# Designing a nanobody against a STAS/SEC14 domain-containing protein

A glutamine stands out on the helical surface of this target, a STAS/SEC14 domain-containing protein from Comamonadaceae. Its flexible, polar side chain sits among helix neighbours that include a valine, a serine and a tyrosine.

Target sequence: MFSVGISRASHLLLICTGAPRFNDFMALVDLAAALSRREGWTRILVDCVSVPATFDPDELVSIGQYAGATLGGTRVAIVVPDEKRYDATRSAANSAGGRLRYFTNHLDAAHWLM

Starting nanobody (VHH): EVQLQASGGGLVQPGGSLRLSCAASGITFSFYMMSWYRQAPGKQREVVATIIRDGNTNYQDSVEGRFTISRDMAKNTVYLQMNSLKPEDTAVYFCNALDVSGSGKFYWGQGTQVTVSS

In silico complex, binder last:
Amino acid sequence: MFSVGISRASHLLLICTGAPRFNDFMALVDLAAALSRREGWTRILVDCVSVPATFDPDELVSIGQYAGATLGGTRVAIVVPDEKRYDATRSAANSAGGRLRYFTNHLDAAHWLM
Amino acid sequence: EVQLQASGGGLVQPGGSLRLSCAASGITFSFYMMSWYRQAPGKQREVVATIIRDGNTNYQDSVEGRFTISRDMAKNTVYLQMNSLKPEDTAVYFCNALDVSGSGKFYWGQGTQVTVSS
């Protein structure tokens, strides 16, 4: 079961729990993009600390490419237990025109979004 | 099997126009994000334009207002209309398809050369 909580503060906060399938994460990107376009968010924090690492390397590249292309210049900070697992995702996102960075704690992510 | 064939490149003077085409087979566009990338000599490949499955488009800042990505669902073809071409647009242009419905697989077409020179 994969679930997303939404909170609106100085930035958009998406809190993720459970084990996503590939399509669940693509739907998360679509949700973030829709909220960004409709409500004008330029800074998004995605909290994935409680999300197990379930994607293979090719899926991680595809997630990065899609997120980068879809969210564009919106700053997206993602909090995960181990950021090194996502180097390929970040690189793919940059190549696709995105601004996506990984962090291991909320404070660093929030500072980057300021 | 997904196959992408890009065409329409060539030599053109500054201020000129070209239209690139990317004919696709083995895909249904509603399940794919389609993009044009370019790679100039000595540089990394970078996105130029994207059309996502709902039809919304995004452009690199340097080409916005000059380039238009579009798709023809009946012909299964993606286009890049390039107007007001500049020497800095010289590059090999590639189309890309990303499956956003299930597999997460992505595919590259062969490149087509665009040269803008007086």
């Amino acid at each position: 079961m994969f679930s997303v909580g939404i909170s609106r503060a100085s930035h958009l906060l998406l809190i993720c729990t459970g084990a996503p399938r590939f399509n669940d994460f693509m739907a998360l990107v679509d949700l973030a993009a829709a909220l960004s376009r409709r409500e004008g968010w330029t800074r998004i924090l995605v909290d994935c600390v409680s999300v197990p690492a379930t994607f293979d390397p090719d899926e991680l590249v595809s997630i990065g490419q899609y997120a980068g292309a879809t969210l564009g210049g919106t700053r997206v900070a993602i909090v995960v237990p181990d950021e090194k697992r996502y180097d390929a995702t970040r690189s793919a996102a940059n190549s696709a025109g995105g601004r996506l960075r990984y962090f291991t704690n909320h404070l660093d992510a929030a500072h980057w979004l300021m | 099997e997904v196959q992408l064939q890009a065409s329409g490149g060539g030599l053109v003077q500054p201020g000129g126009s070209l239209r690139l085409s990317c004919a696709a087979s083995g895909i249904t566009f509603s399940f794919y994000m389609m993009s044009w990338y370019r790679q100039a000599p000595g540089k990394q490949r970078e996105v130029v334009a994207t059309i996502i499955r709902d039809g919304n488009t995004n452009y690199q800042d340097s080409v916005e207002g000059r380039f238009t990505i579009s798709r023809d669902m009946a012909k299964n073809t993606v286009y890049l209309q390039m107007n007001s071409l500049k020497p800095e647009d010289t590059a090999v242009y590639f189309c890309n398809a990303l499956d956003v419905s299930g597999s997460g697989k992505f595919y590259w077409g062969q490149g087509t050369q665009v040269t803008v020179s007086s």

Every structure and binding outcome here comes from computation, with no experimental measurement behind it. Residues are numbered sequentially along each chain, without an antibody numbering scheme. Each step edits the nanobody and is compared with the best design so far.

## CDR3 and the target's helices

The first step puts asparagine in place of Phe106 in CDR3. Modelled with the target, this variant looks like a far stronger binder. The starting design has no reliable docked position, whereas Asn106 now hydrogen bonds to the target's Gln65. Two amides pair naturally, since each can donate and accept, and this may help settle the complex. Asn106 is carried forward.

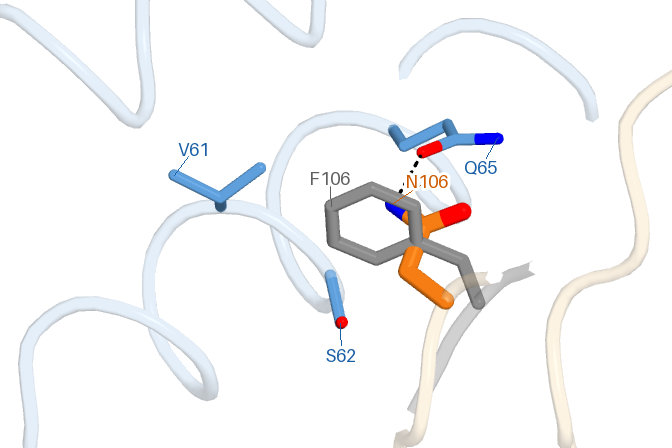
Asparagine in place of Phe106 near the target's Val61, Ser62 and Gln65, with the old side chain gray, the new one orange and target residues blue. Each close-up shows one of several predicted models, with close polar atoms joined by dashes; the text counts only contacts that most of the models share.

With threonine in place of Ser103 and glutamine in place of Asn106, the model expects binding to fall. Position 103 still only grazes the target's Phe22, and Gln106 still bonds to its Gln65. Elsewhere the binder gains contacts with the target's Ala69 and Asn23, but framework residues Tyr37 and Arg45 lose theirs with its Ala96 and Ser95, respectively. The longer amide may shift the binder, though the two edits cannot be separated here. Neither is kept.

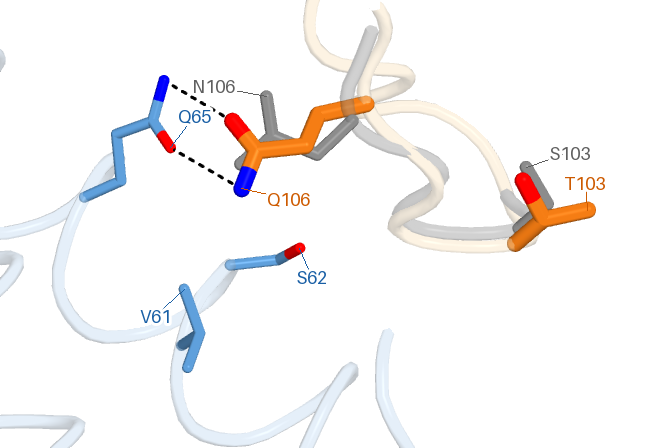
Glutamine in place of Asn106 and threonine in place of Ser103, with the target's Val61, Ser62 and Gln65.

Tryptophan in place of Val100 is expected to leave affinity about intact. Valine rests against the target's Met26 and Tyr66. Tryptophan keeps both, extends to its Asn23 and Ala27, and hydrogen bonds to its Asp30 and, through the binder's backbone, Asn23. The extra contacts bring no predicted benefit, so valine may already cover the useful hydrophobic surface. It stays.

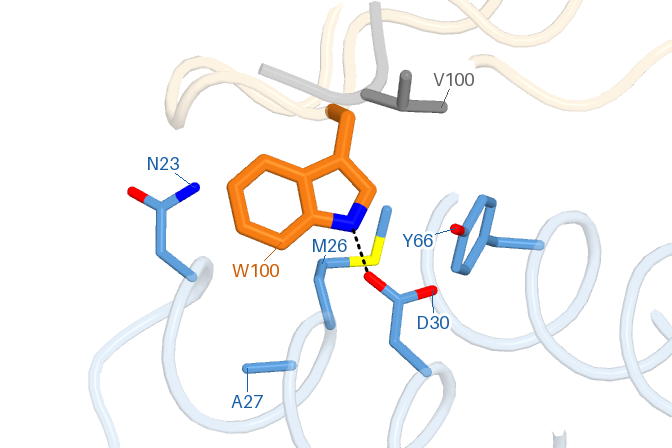
Tryptophan in place of Val100, with the target's Asn23, Met26, Ala27, Asp30 and Tyr66.

## CDR1, CDR2 and their neighbours

Next come glycine in place of Phe31 in CDR1 and arginine in place of Asn56 in CDR2. Predicted affinity stands above that of the best design so far. Position 31 has no lasting target contact before or after. Asn56 has none either, but Arg56 lies against the target's Arg37, despite their shared positive charge. The binder's Ile52 also comes to rest on the target's Thr70. The loops may be seating differently, but neither edit can take the credit alone. Both are kept.

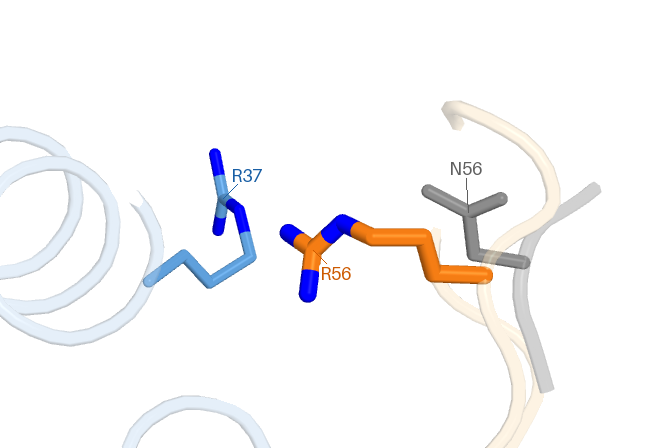
Arginine in place of Asn56, with the target's Arg37.

Glutamine in place of Ile52 in CDR2 is predicted to be favorable. Isoleucine only leans on the target's Thr70, while glutamine hydrogen bonds to it, which suits a residue bearing a hydroxyl. That bond seems to outweigh three losses: the binder's Met33, Arg56 and Asn58 give up contacts with the target's Gln65, Arg37 and Ala69 backbone, respectively. Gln52 joins the best design so far.

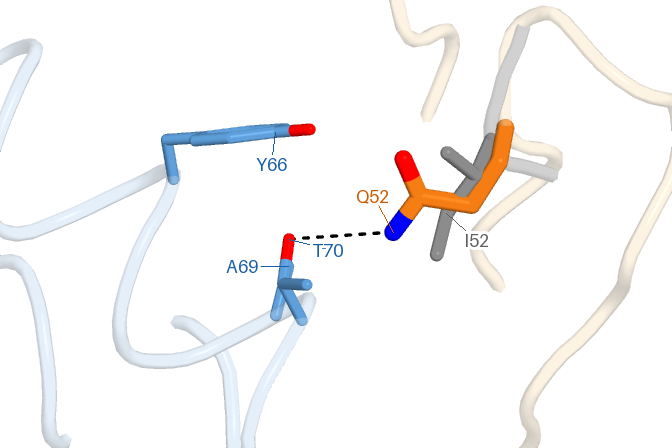
Glutamine in place of Ile52, with the target's Tyr66, Ala69 and Thr70.

Introduced together, phenylalanine in place of Thr50 in CDR2 and serine in place of Asn96 in CDR3 give a severely compromised predicted affinity. Phe50 presses on the target's Ala69, which threonine only brushes, and the short Ser96 loses asparagine's hydrogen bond to its Gln65. The binder's Leu98 also leaves that glutamine, and its Tyr37 trades contact with the target's Ser95 for a bond to Gln65. A new salt bridge from the binder's Arg53 to the target's Asp30 does not rescue the pair. Either edit could be responsible, and both are dropped.

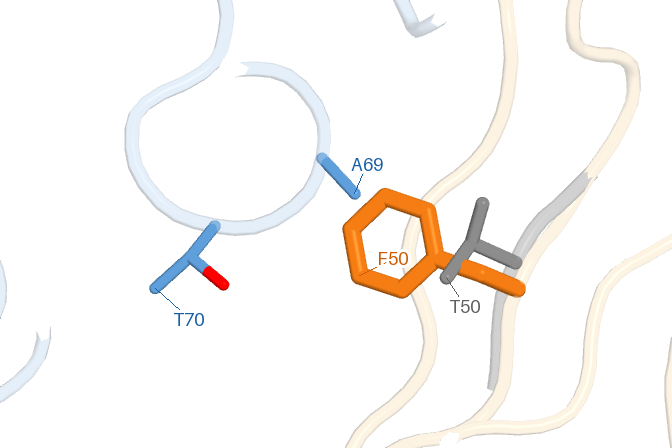
Phenylalanine in place of Thr50, with the target's Ala69 and Thr70.

## The edges of the interface

The variant with glutamate in place of Arg56 and threonine in place of Ser103 seems, in the model, about the same as a binder. Reversing the charge removes a potential repulsion from the target's Arg37, but Glu56 finds no stable partner, so no salt bridge results. Thr103 skims the target's Phe22 just as serine does. Neither edit is adopted.

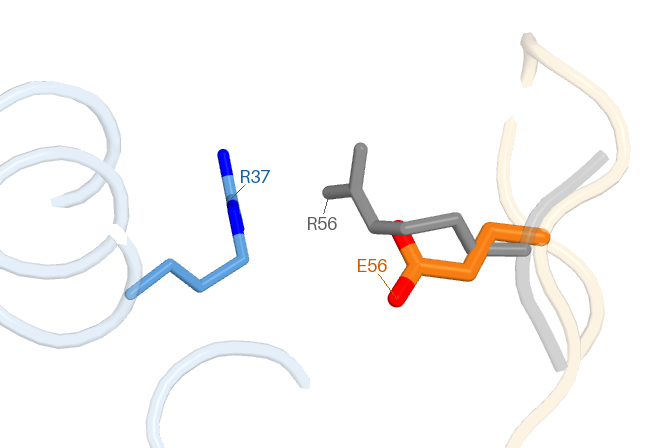
Glutamate in place of Arg56, with the target's Arg37.

For aspartate in place of Asn58 in CDR2, the model expects binding to hold. Both similarly shaped side chains make only glancing contact with the target's Ala69, whose methyl group offers a charge nothing. The binder's Arg56 returns to the target's Arg37 without evident benefit, and Asn58 stays.

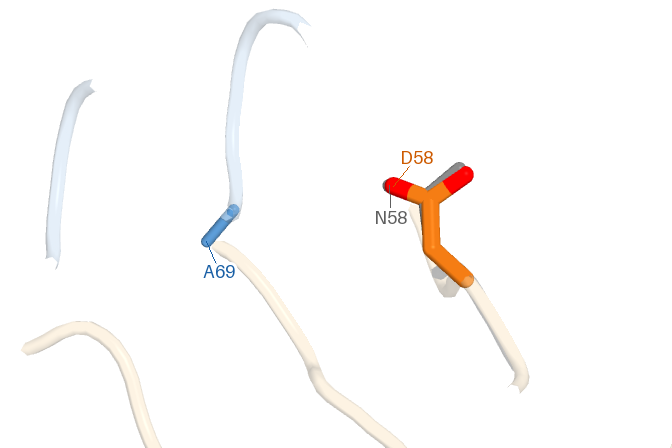
Aspartate in place of Asn58, with the target's Ala69.

Glutamate in place of Ser103 in CDR3 is expected to leave affinity much as it is. Either residue has minimal contact with the target's Phe22, so the new charge probably remains in solvent. Ser103 is retained.

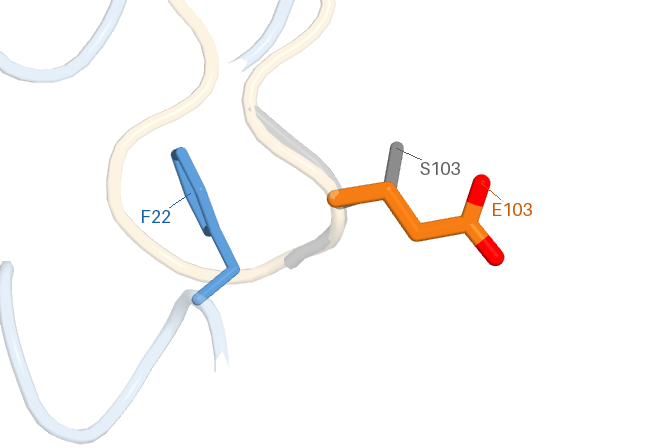
Glutamate in place of Ser103, with the target's Phe22.

## CDR3 along the helical face

After asparagine in place of Ser101 and tryptophan in place of Gly104, predicted affinity stands below that of the best design so far. Asn101 loses serine's faint touch on the target's Asn23. Trp104 keeps glycine's backbone bond to the target's Ser62, lies against its Phe22 and Met26, and bonds to its Asn23. Meanwhile the binder's Val100 loses Met26. The big ring may displace valine, or the loop may need glycine's flexibility, but the edit at 101 could also contribute. Both are discarded.

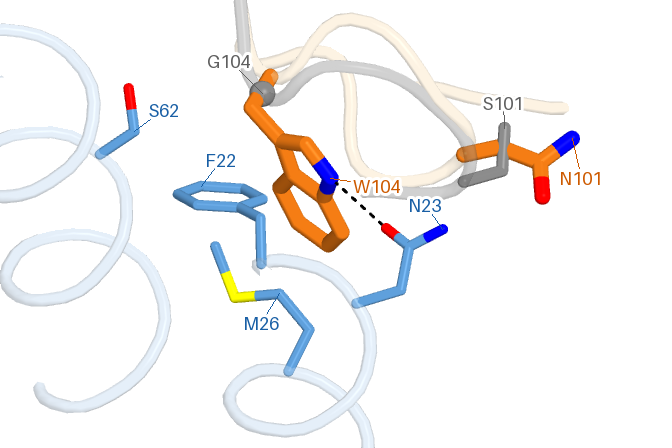
Tryptophan in place of Gly104 and asparagine in place of Ser101, with the target's Phe22, Asn23, Met26 and Ser62.

Isoleucine in place of Leu98 is computed to be unfavorable. Leucine nestles against the target's Ser62, Gln65 and Tyr66, while isoleucine, branching closer to the backbone, misses Tyr66. New hydrogen bonds from the binder's Tyr37 and Asn106 to the target's Gln65 and Ser62, respectively, apparently fail to compensate. Shape seems to matter as well as hydrophobicity, and Leu98 stays.

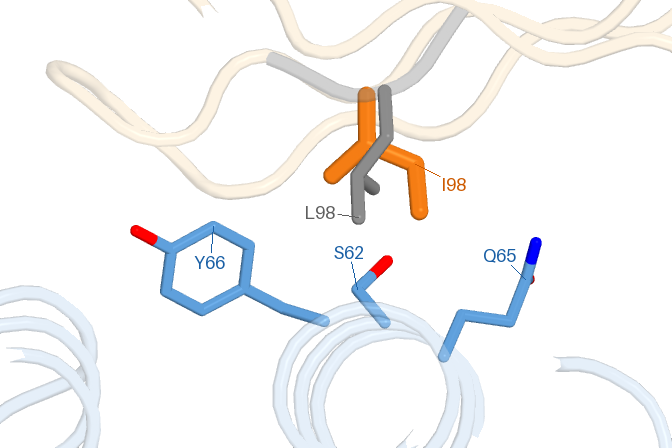
Isoleucine in place of Leu98, with the target's Ser62, Gln65 and Tyr66.

Threonine in place of Met34 in CDR1, together with phenylalanine in place of Asn106, gives a reduced predicted affinity. Neither residue at 34 keeps a contact with the target. Phe106 exchanges the hydrogen bond to the target's Gln65 for packing against its Asp58 and Val61. That lost bond is a plausible cause, although an effect of Thr34 on the nanobody's fold cannot be excluded. The pair is set aside.

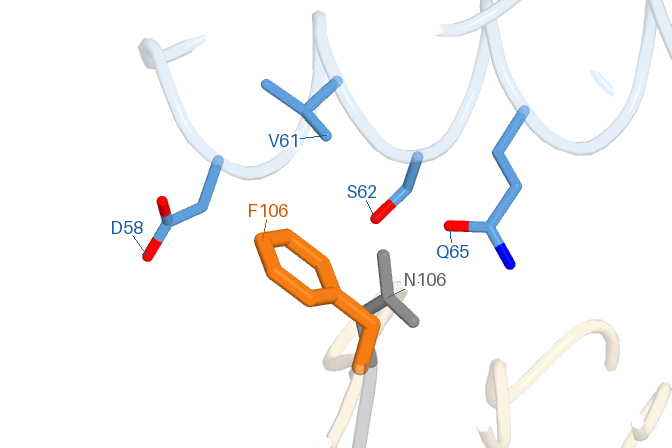
Phenylalanine in place of Asn106, with the target's Asp58, Val61, Ser62 and Gln65.

With serine in place of Asp99 in CDR3, the modelled binder appears little different in strength. Aspartate just reaches the target's Met26, and serine lightly touches that residue and Phe22. The binder's Arg53 gains a salt bridge to the target's Asp30 while its Val100 loses Met26, changes that may cancel. Asp99 remains.

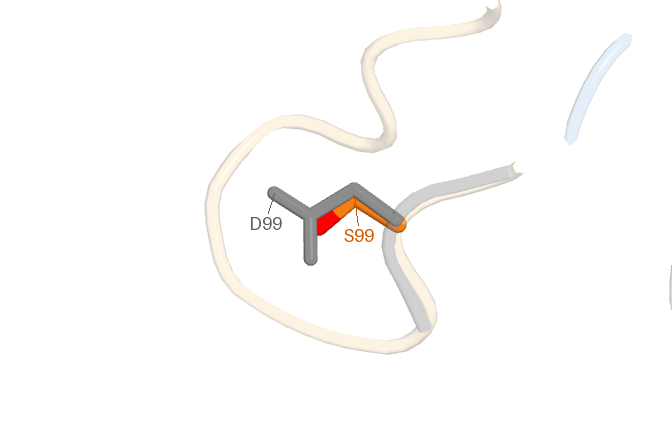
Serine in place of Asp99, with no target residue close enough to be drawn.

## Around the target's Gln65 and Ala69

For glutamate in place of Asn96, the model expects binding to fall sharply. Glutamate still hydrogen bonds to the target's Gln65, but the binder's Leu98 no longer packs against it, a loss also seen in the Ser96 variant. Asparagine's length and neutral amide may let it bond while keeping the neighbouring leucine seated. Asn96 is kept.

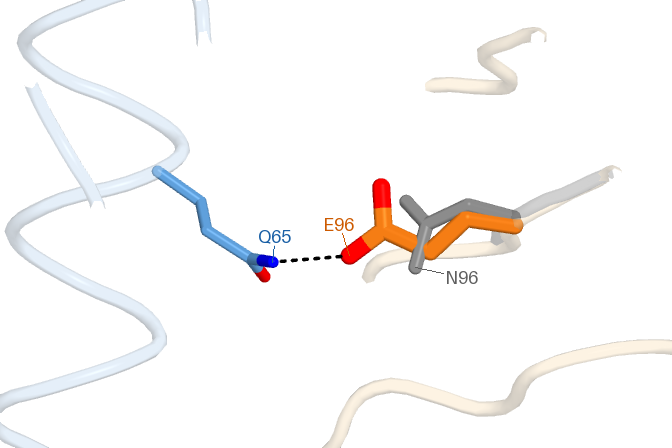
Glutamate in place of Asn96, with the target's Gln65.

Histidine in place of Asn106 is expected to lower affinity. The ring sits against the target's Asp58 and Val61 and bonds to its Ser62, giving up Gln65. The binder's Asn96 loses its bond to that glutamine too. Polarity alone evidently does not suffice at 106, so asparagine stays.

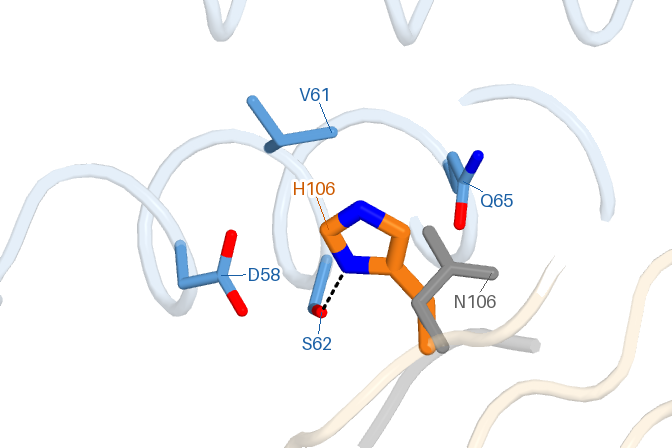
Histidine in place of Asn106, with the target's Asp58, Val61, Ser62 and Gln65.

Predicted affinity with methionine in place of Thr50 stands below that of the best design so far. Like phenylalanine earlier, methionine turns a light touch on the target's Ala69 into full packing. The contacts do not explain the drop, though a larger side chain may crowd the helix. Thr50 is retained.

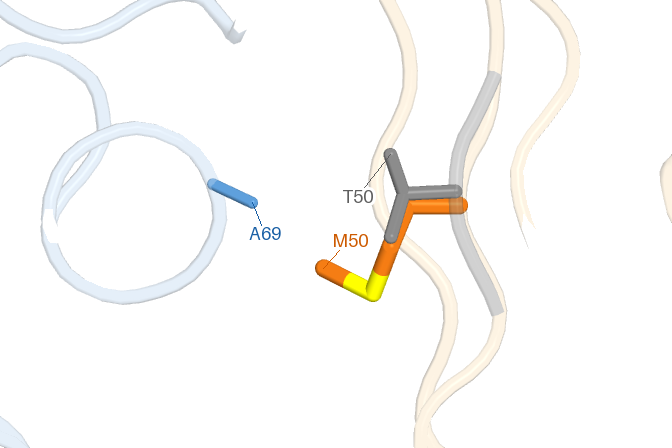
Methionine in place of Thr50, with the target's Ala69.

Aspartate in place of Asn58, combined with phenylalanine in place of Asn106, is predicted to be unfavorable. Asp58 in the binder still only grazes the target's Ala69. Phe106 again lies on the target's Asp58 and Val61, and both positions 96 and 106 lose their bonds to its Gln65. Since the aspartate edit makes little difference alone, phenylalanine is the likely cause. Neither is carried forward.

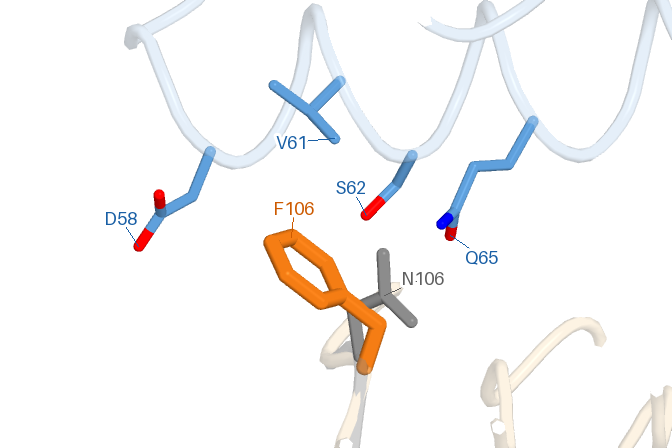
Phenylalanine in place of Asn106, with the target's Asp58, Val61, Ser62 and Gln65.

## What this target wants from a binder

The best design overall carries glycine in place of Phe31, glutamine in place of Ile52, arginine in place of Asn56 and asparagine in place of Phe106. Its interface is confidently modelled, and it is predicted to bind far better than the start.

Final sequence: EVQLQASGGGLVQPGGSLRLSCAASGITFSGYMMSWYRQAPGKQREVVATIQRDGRTNYQDSVEGRFTISRDMAKNTVYLQMNSLKPEDTAVYFCNALDVSGSGKNYWGQGTQVTVSS

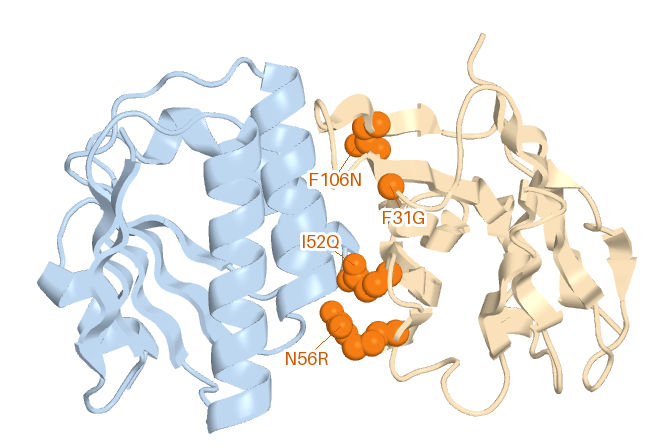
The whole final complex, with the target pale blue, the binder pale orange and side chains that differ from the start as orange spheres.

The predictions favor short, neutral amides at binder positions 96 and 106, both bonding to the target's Gln65, and glutamine at 52 bonding to its Thr70. They favor leucine at 98, fitted against the target's Ser62, Gln65 and Tyr66, and a hydrophobic residue at 100 over its Met26 and Tyr66, where valine is enough.

Around that core, the binder's Met33 rests on the target's Tyr66 and Ala69, and the backbones of its Gly102 and Gly104 bond to the target's Asn23 and Ser62, respectively. Framework residues Tyr37, Arg45 and Val47 hold the target's Ser95 and Ala96 region. Binder positions 58, 99 and 103 tolerate the edits tried, and position 56 shows no clear charge preference.

The predictions argue against rings at 106, glutamate at 96, isoleucine at 98 and bulky side chains at 50. With less certainty, because they come in paired edits, they also disfavor glutamine at 106, serine at 96 and tryptophan at 104. Extra contacts alone are a poor guide on this surface, where well-placed side chains of modest size fare best in the model.